Designing an antibody Fv against a YppE family protein

The target, a YppE family protein from Bacillaceae, has this sequence: MHYPKKLLVDVEIAHKRFHLSKEEGVRGDFHSEVKPFADEVKLAADSWRALASQWIRENRPKNLHANQIETAADYLEVISVQAFFPETSKKRFLDQIQSVEFILNSMIIAVEKAKQ

The starting antibody Fv has these heavy-chain and light-chain sequences: VH: QVQLTESGPGLVAPSQSLSITCTVSGFSLTKSFVHWVRQPPGKGLEWLVVIEVKGNTYYNSALKSRLSISKDNSKSQVFLKMNSLQTDDTAMYYCARSEDELYWGQGTTLTVSS VL: DIELTQSPATLSVTPGDSVSLSCRASQSIYIFLHWYQQKSHESPRLLIKYATELESGIPSRFSGSGSGTDFTLSINSVETEDFGMYFCQQYLDLPLTFGGGTKLEIK

In silico complex, binder last:
Amino acid sequence: MHYPKKLLVDVEIAHKRFHLSKEEGVRGDFHSEVKPFADEVKLAADSWRALASQWIRENRPKNLHANQIETAADYLEVISVQAFFPETSKKRFLDQIQSVEFILNSMIIAVEKAKQ
Amino acid sequence: QVQLTESGPGLVAPSQSLSITCTVSGFSLTKSFVHWVRQPPGKGLEWLVVIEVKGNTYYNSALKSRLSISKDNSKSQVFLKMNSLQTDDTAMYYCARSEDELYWGQGTTLTVSS
Amino acid sequence: DIELTQSPATLSVTPGDSVSLSCRASQSIYIFLHWYQQKSHESPRLLIKYATELESGIPSRFSGSGSGTDFTLSINSVETEDFGMYFCQQYLDLPLTFGGGTKLEIK
Repeated sequence: MHYPKKLLVDVEIAHKRFHLSKEEGVRGDFHSEVKPFADEVKLAADSWRALASQWIRENRPKNLHANQIETAADYLEVISVQAFFPETSKKRFLDQIQSVEFILNSMIIAVEKAKQ
Repeated sequence: QVQLTESGPGLVAPSQSLSITCTVSGFSLTKSFVHWVRQPPGKGLEWLVVIEVKGNTYYNSALKSRLSISKDNSKSQVFLKMNSLQTDDTAMYYCARSEDELYWGQGTTLTVSS
Repeated sequence: DIELTQSPATLSVTPGDSVSLSCRASQSIYIFLHWYQQKSHESPRLLIKYATELESGIPSRFSGSGSGTDFTLSINSVETEDFGMYFCQQYLDLPLTFGGGTKLEIK
């Protein structure tokens, strides 16, 4: 289950890119910047969603639920595009970043606890 | 709190030019994009142009030769100009602020008729 | 340009019916689709943003679903105030584009 750590790197990349977008005040180029990143994140997030949902059904962790996986996967798709848009609400973007980071870290912790 | 108000001439003859002003309040033109969108009577919505926070512009390619957009940040005003008007330019004209989604003004009607 | 195709063009229903309106994009727009309601002589009103997120103040009988190219707006138990036009709009790339609309009318 390496996807949570990979997706956390993608979240960090998105967060840094968002600050640049706000500073520049222009949208990122769709074909050369936005699409390559968004498609890569979507592929990883969809793969993680499938594996994590199955893992939760099998292991029934106490503090991690399937609807959180769906939320995080949806937010990953959104933030991977919004990072390139200076018109994106800063509060909305940062709240979504924090939510995704929390859920991904919770998944890592839950998997490690199950090994013990 | 956020308001956008369009004002324009109402009626214009063919071949003349349109000038419409969007006056905004509740947000700063230095932090938000403003778009123009039109809707011919009984028809769908057509996006025209955006002016970005630093003044960069992107135009609908089919109308680019006839459109220009500018703004005055200190007056909280955005200006749309369209040249060589024809009767099929008759429509409701909206300005809209974007922050994640469009927030629309009430619109102003333009009729192009001889 | 990203084209949005809405169907059906018209839905005739009785209050209390549940309905679904379709929007198809010519390419993947991920979840960057908004739904608007427009009543006669009014500006568009935002209902759903980012395919599924209900806008504050919109009744819970409205919901959105889909991603990629296929999107649905659902209205559970249509009320008389819901009759009007419904537009989808993509927010992924410039130029911004709109669907042709679905008219929801009383049967």

Residues are numbered sequentially along each chain, not by an antibody convention. The site on the target comprises a stretch from Glu23 to His31, a helical face carrying Glu77, Val78, Val81 and Gln82, a loop from Phe85 to Ser89, and the helical Arg92. All structures and binding effects described here are computed; none is measured in a laboratory. Each mutant is made from, and compared with, the best design so far, called the template.

We begin with heavy-chain Lys54Leu, in CDR-H2. The lysine hydrogen-bonds to the backbone of target Glu23 and packs against Glu24. The replacement is predicted to be strongly unfavorable for binding and is dropped. No reliable binding arrangement emerges, so we can only infer that this acidic patch suits a positive hydrogen-bond donor better than a hydrocarbon.

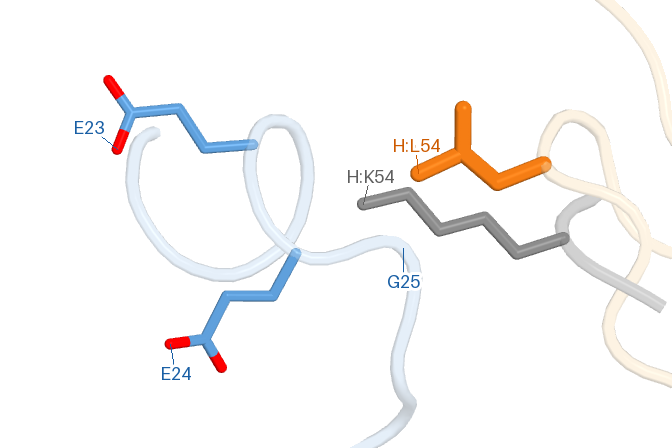
Heavy-chain Lys54Leu beside target Glu23, Glu24 and Gly25, with the old side chain gray, the new one orange and target residues blue. Each close-up shows one of several predicted models, with close polar atoms joined by dashes; the text counts only contacts that most of the models share.

Light-chain Tyr30Ile replaces a CDR-L1 tyrosine that lies against target Ala38, Asp39, Lys42, Glu77 and Val81 and hydrogen-bonds to Asp39. Predicted affinity improves, and this mutant becomes the template. Isoleucine touches only target Glu77, while heavy-chain Asp100 trades a hydrogen bond to target Gln82 for a salt bridge with Arg92. The smaller side chain may let the Fv settle better elsewhere.

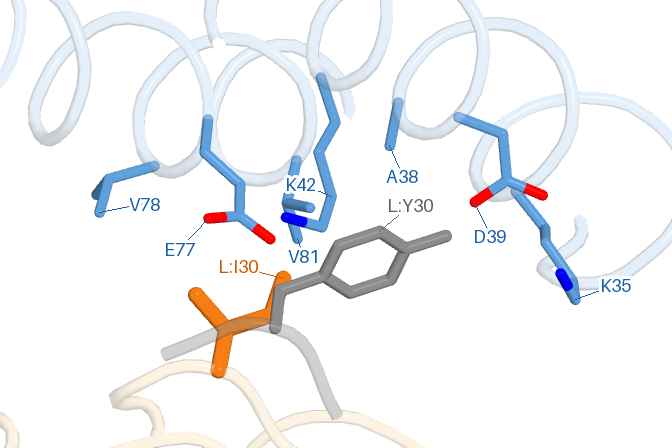
Light-chain Tyr30Ile with target Asp39, Lys42, Glu77, Val81 and their neighbors.

The next mutant combines heavy-chain Glu52Tyr/Asp100Gln with light-chain Phe32Met. Glu52 grazes target residues 25 to 27; Asp100 bonds to target Glu87, Ser89 and Arg92; Phe32 rests on target Val81, Gln82 and Phe85. Together the replacements sharply reduce predicted binding, and none is kept. Tyr52 gains a hydrogen bond to target Glu87 and Gln100 one to Thr88, but the salt bridge disappears and Met32 misses target Phe85. These losses may matter, though their shares cannot be separated.

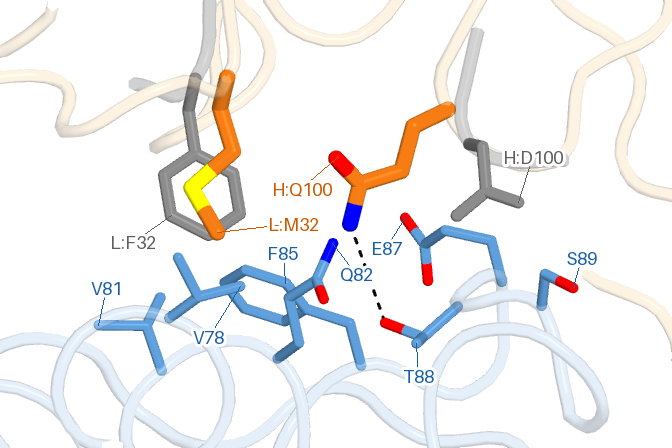
Heavy-chain Asp100Gln and light-chain Phe32Met with target Val81, Gln82, Phe85 and Glu87 to Ser89.

Heavy-chain Ser98Arg alters a CDR-H3 serine that only brushes target Glu87. It is predicted to be highly unfavorable, so serine stays. The model cannot place this mutant with confidence. Arginine could in principle pair with the glutamate, but there may be no room for it.

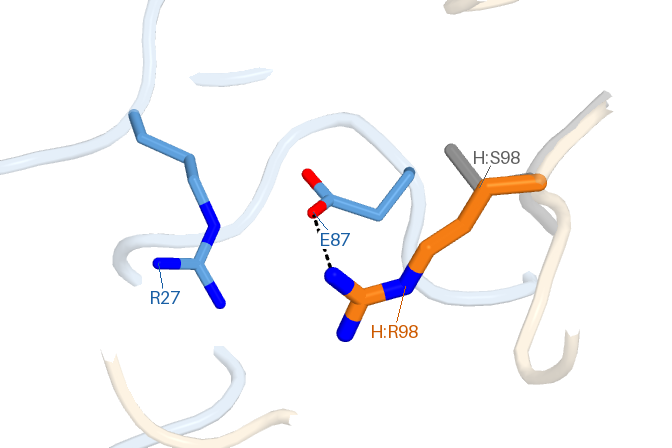
Heavy-chain Ser98Arg near target Arg27 and Glu87.

Light-chain Ile31Leu changes a residue that packs against target Val78. Predicted affinity is essentially unaltered, and the template stands. Leucine makes the same contact, as we might expect of an isomer with similar bulk and hydrophobicity.

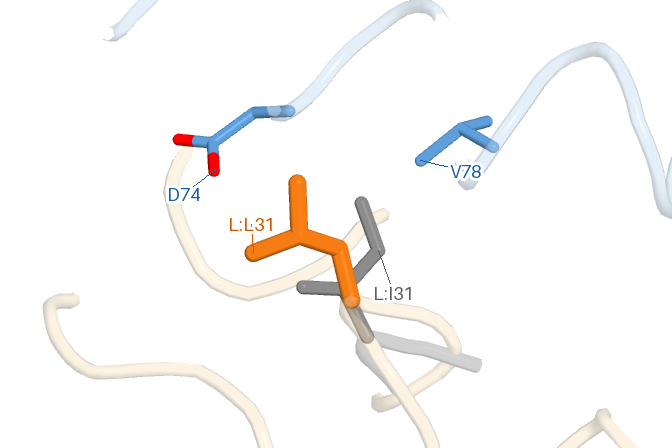
Light-chain Ile31Leu near target Asp74 and Val78.

Heavy-chain Glu99Asn shortens and neutralizes a side chain lying against target Ser89. This reduces predicted binding and is not retained. Asparagine leaves Ser89 and scarcely reaches target Glu87, and light-chain Tyr50 loses its hydrogen bond to target Gln82. Glutamate's length or charge may help hold this region in place.

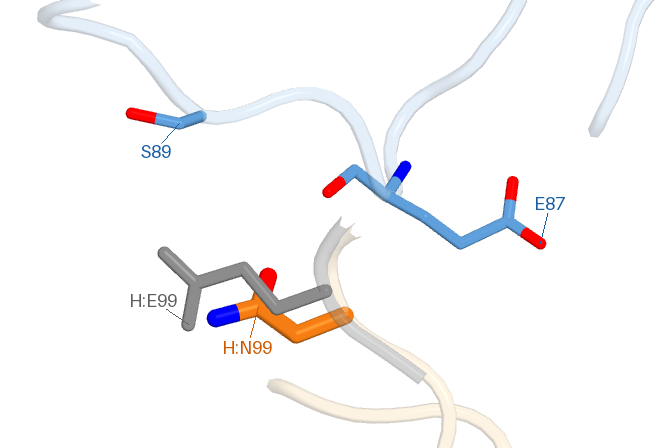
Heavy-chain Glu99Asn with target Glu87 and Ser89.

Now consider heavy-chain Phe33Tyr/Glu52Gln with light-chain Asp93Glu. Phe33 covers target Gly25, Pro86 and Glu87, Glu52 lightly touches target residues 25 to 27, and Asp93 meets target Phe30. The combination is predicted to be unfavorable and is set aside. The Fv binds in a different position, with Tyr33 and Gln52 hydrogen-bonding to target Ser106 and Glu93 to target Tyr75. Even conservative replacements can together relocate a modelled binder, although we cannot say which is responsible.

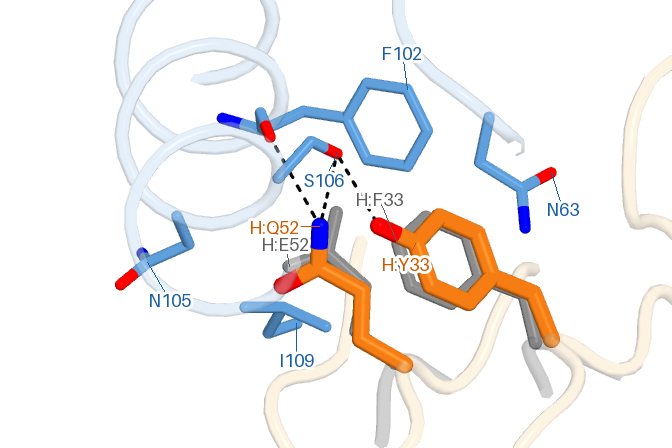
Heavy-chain Phe33Tyr/Glu52Gln near target Asn63, Phe102, Ser106 and Ile109, with the old binder laid onto the new pose.

Light-chain Ile30Asn replaces the isoleucine that contacts target Glu77. Predicted affinity is severely compromised, so isoleucine remains. Asparagine hardly touches Glu77, and the smaller size that may have helped isoleucine is evidently not enough. Taken together, the three residues tried here suggest a preference for moderate nonpolar bulk.

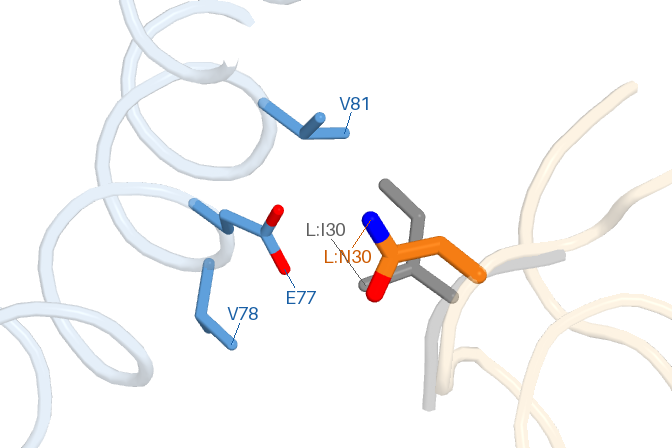
Light-chain Ile30Asn with target Glu77, Val78 and Val81.

Heavy-chain Lys54Ser/Glu99Tyr comes with light-chain Asp93Trp. The old residues contact target Glu23 and Glu24, Ser89, and Phe30, respectively. The mutant greatly reduces predicted binding and is discarded. Both new aromatics keep their predecessors' partners, while Ser54 exchanges the lysine's contacts for a backbone-to-backbone hydrogen bond with target Gly25. Losing the lysine is a plausible cause, given Lys54Leu, but this mutant does not isolate it.

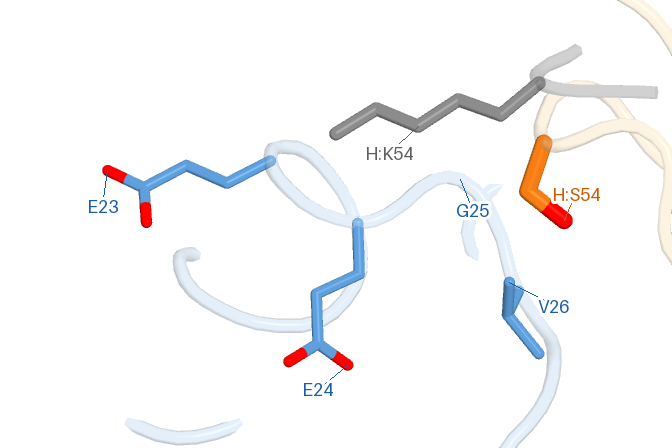
Heavy-chain Lys54Ser with target Glu23 to Val26.

Light-chain Ile31Thr returns to the isoleucine against target Val78. It is predicted to be favorable for binding and joins the template. Threonine makes only faint contact with Val78, so the contacts do not explain the gain. Since leucine was neutral, a smaller or more polar residue may simply suit this position.

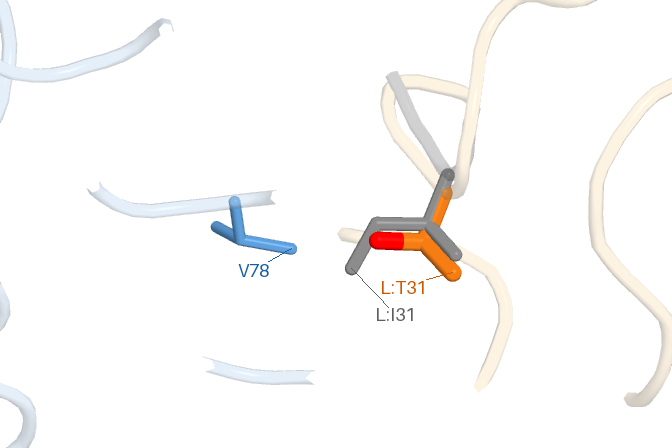
Light-chain Ile31Thr beside target Val78.

Heavy-chain Glu52Tyr now appears alone, replacing the glutamate that skims target Gly25, Val26 and Arg27. Predicted affinity is compromised, and glutamate stays. The ring packs against target Val26, Arg27 and Pro86, but heavy-chain Phe33 and Val53 lose touch with target Gly25, and heavy-chain Asp100 loses a hydrogen bond to target Ser89. The added bulk probably displaces its neighbors.

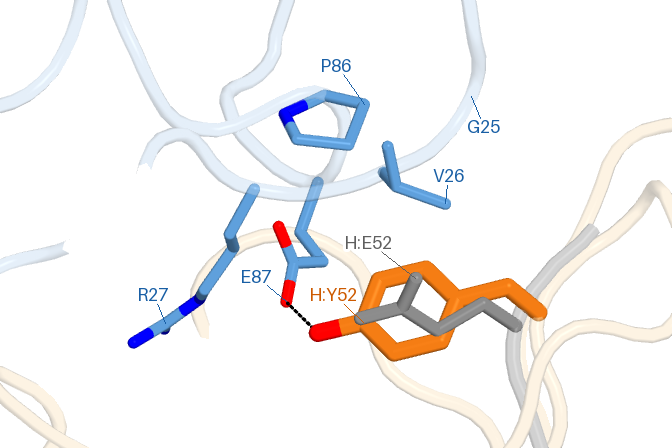
Heavy-chain Glu52Tyr with target Gly25 to Arg27, Pro86 and Glu87.

Heavy-chain Asp100Thr changes the residue that hydrogen-bonds to target Glu87 and Ser89, packs against Thr88 and forms a salt bridge with Arg92. It reduces predicted binding drastically and is not kept. Threonine merely rests on target Glu87, and light-chain Tyr50 loses its bond to target Gln82. Neither threonine nor the earlier glutamine retains the salt bridge, suggesting that the carboxylate anchors this network.

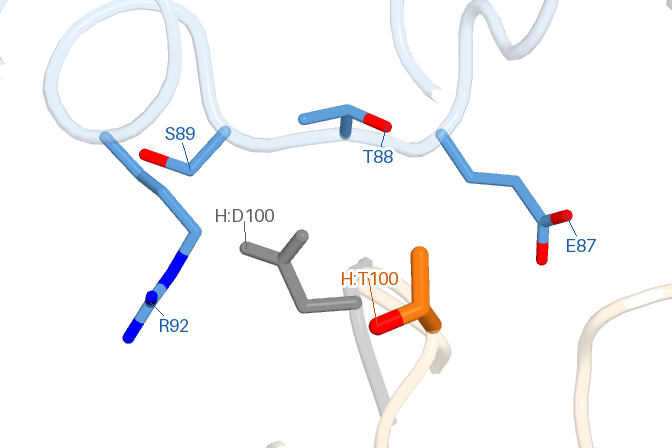
Heavy-chain Asp100Thr with target Glu87, Thr88, Ser89 and Arg92.

Light-chain Tyr91Phe removes a hydroxyl in CDR-L3. The tyrosine packs against target Glu87, and its backbone hydrogen-bonds to target Arg27. The replacement is predicted to be favorable and is carried forward. Phenylalanine keeps the backbone bond but leaves Glu87. Light-chain Leu94 now meets target Arg27, while heavy-chain Asp100 gives up one bond to target Ser89. The hydroxyl may have been poorly accommodated, though these mixed changes do not settle the reason.

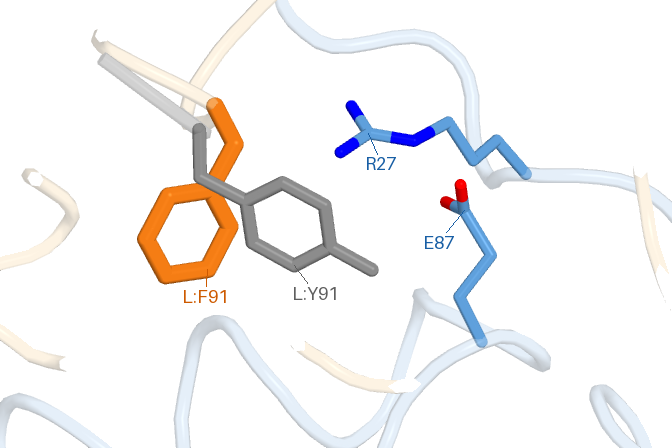
Light-chain Tyr91Phe with target Arg27 and Glu87.

Heavy-chain Val53Thr/Tyr58Lys is paired with light-chain Leu33Phe. Val53 lies against target Gly25, and the other two have no stable contact with the target. Predicted affinity improves, and all three enter the template. Thr53 hydrogen-bonds to the backbone of target Gly25, Lys58 grazes target Val26 and Arg27, and light-chain Phe33 still makes no lasting contact. Heavy-chain His35 and Glu52 gain hydrogen bonds to target Glu87 and the Arg27 backbone, respectively. Threonine adds a hydroxyl within valine's shape, an appealing explanation, but the credit belongs to the group.

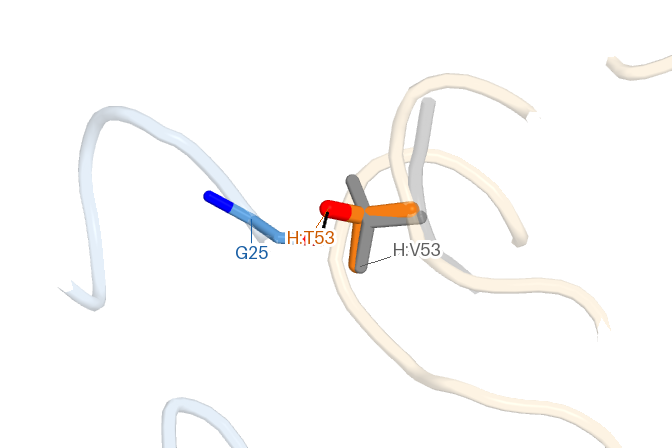
Heavy-chain Val53Thr beside target Gly25.

Light-chain Phe32Tyr adds a hydroxyl to the ring nestled among target Val78, Val81, Gln82 and Phe85. This greatly reduces predicted binding, so phenylalanine remains. Tyrosine retains the packing and hydrogen-bonds to the backbone of target Val78 and Gln82, while heavy-chain Glu52 loses its bond to target Arg27. The local contacts do not account for so large a drop; burying a polar group here may cost more than its bonds repay.

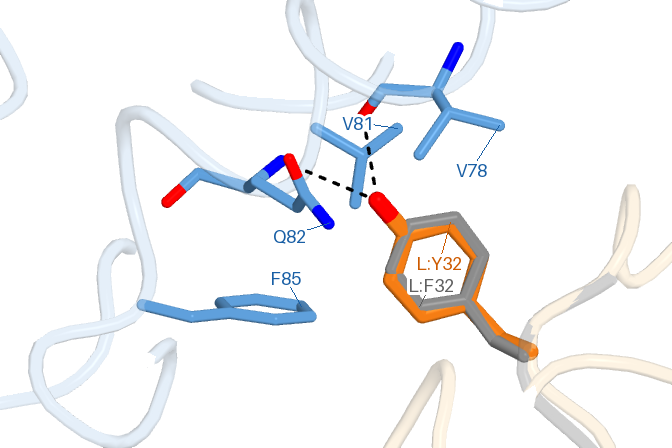
Light-chain Phe32Tyr with target Val78, Val81, Gln82 and Phe85.

The best design carries heavy-chain Val53Thr/Tyr58Lys and light-chain Tyr30Ile/Ile31Thr/Leu33Phe/Tyr91Phe. It has a confidently modelled interface and is predicted to bind far better than the starting Fv.

Its sequences are: VH: QVQLTESGPGLVAPSQSLSITCTVSGFSLTKSFVHWVRQPPGKGLEWLVVIETKGNTKYNSALKSRLSISKDNSKSQVFLKMNSLQTDDTAMYYCARSEDELYWGQGTTLTVSS VL: DIELTQSPATLSVTPGDSVSLSCRASQSIITFFHWYQQKSHESPRLLIKYATELESGIPSRFSGSGSGTDFTLSINSVETEDFGMYFCQQFLDLPLTFGGGTKLEIK

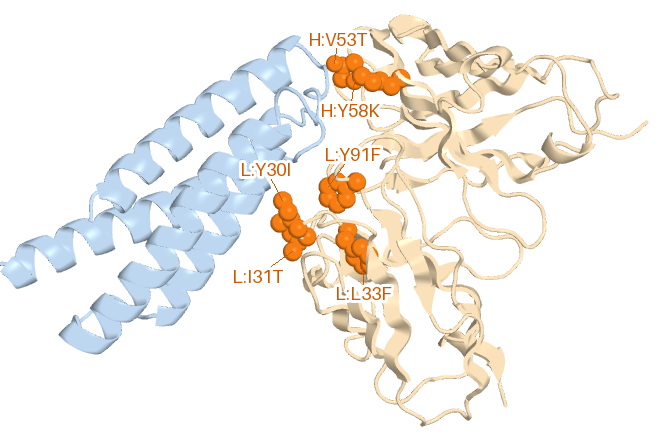
The final complex, with the target pale blue, the binder pale orange and side chains that differ from the start as orange spheres.

What does this target want? In the heavy chain, the predictions favor Asp100 to engage the target's Glu87 to Ser89 loop and Arg92, Lys54 beside target Glu23 and Glu24, a small Ser98 against target Glu87, and glutamate at 99. Heavy-chain Phe33 covers both target loops, and Thr53 bonds to target Gly25, though neither is tested alone.

In the light chain, they favor unhydroxylated phenylalanines at 32, on the target's hydrophobic helical patch, and at 91, with isoleucine at 30 and threonine at 31. Light-chain Tyr50 and Glu53 supply further polar links to target Gln82 and Arg92. The predictions argue against removing the charges at heavy-chain 54, 99 and 100, adding bulk at heavy-chain 52 or 98, and placing asparagine at light-chain 30 or tyrosine at light-chain 32. Extra contacts at one position are a poor guide unless the rest of the interface holds.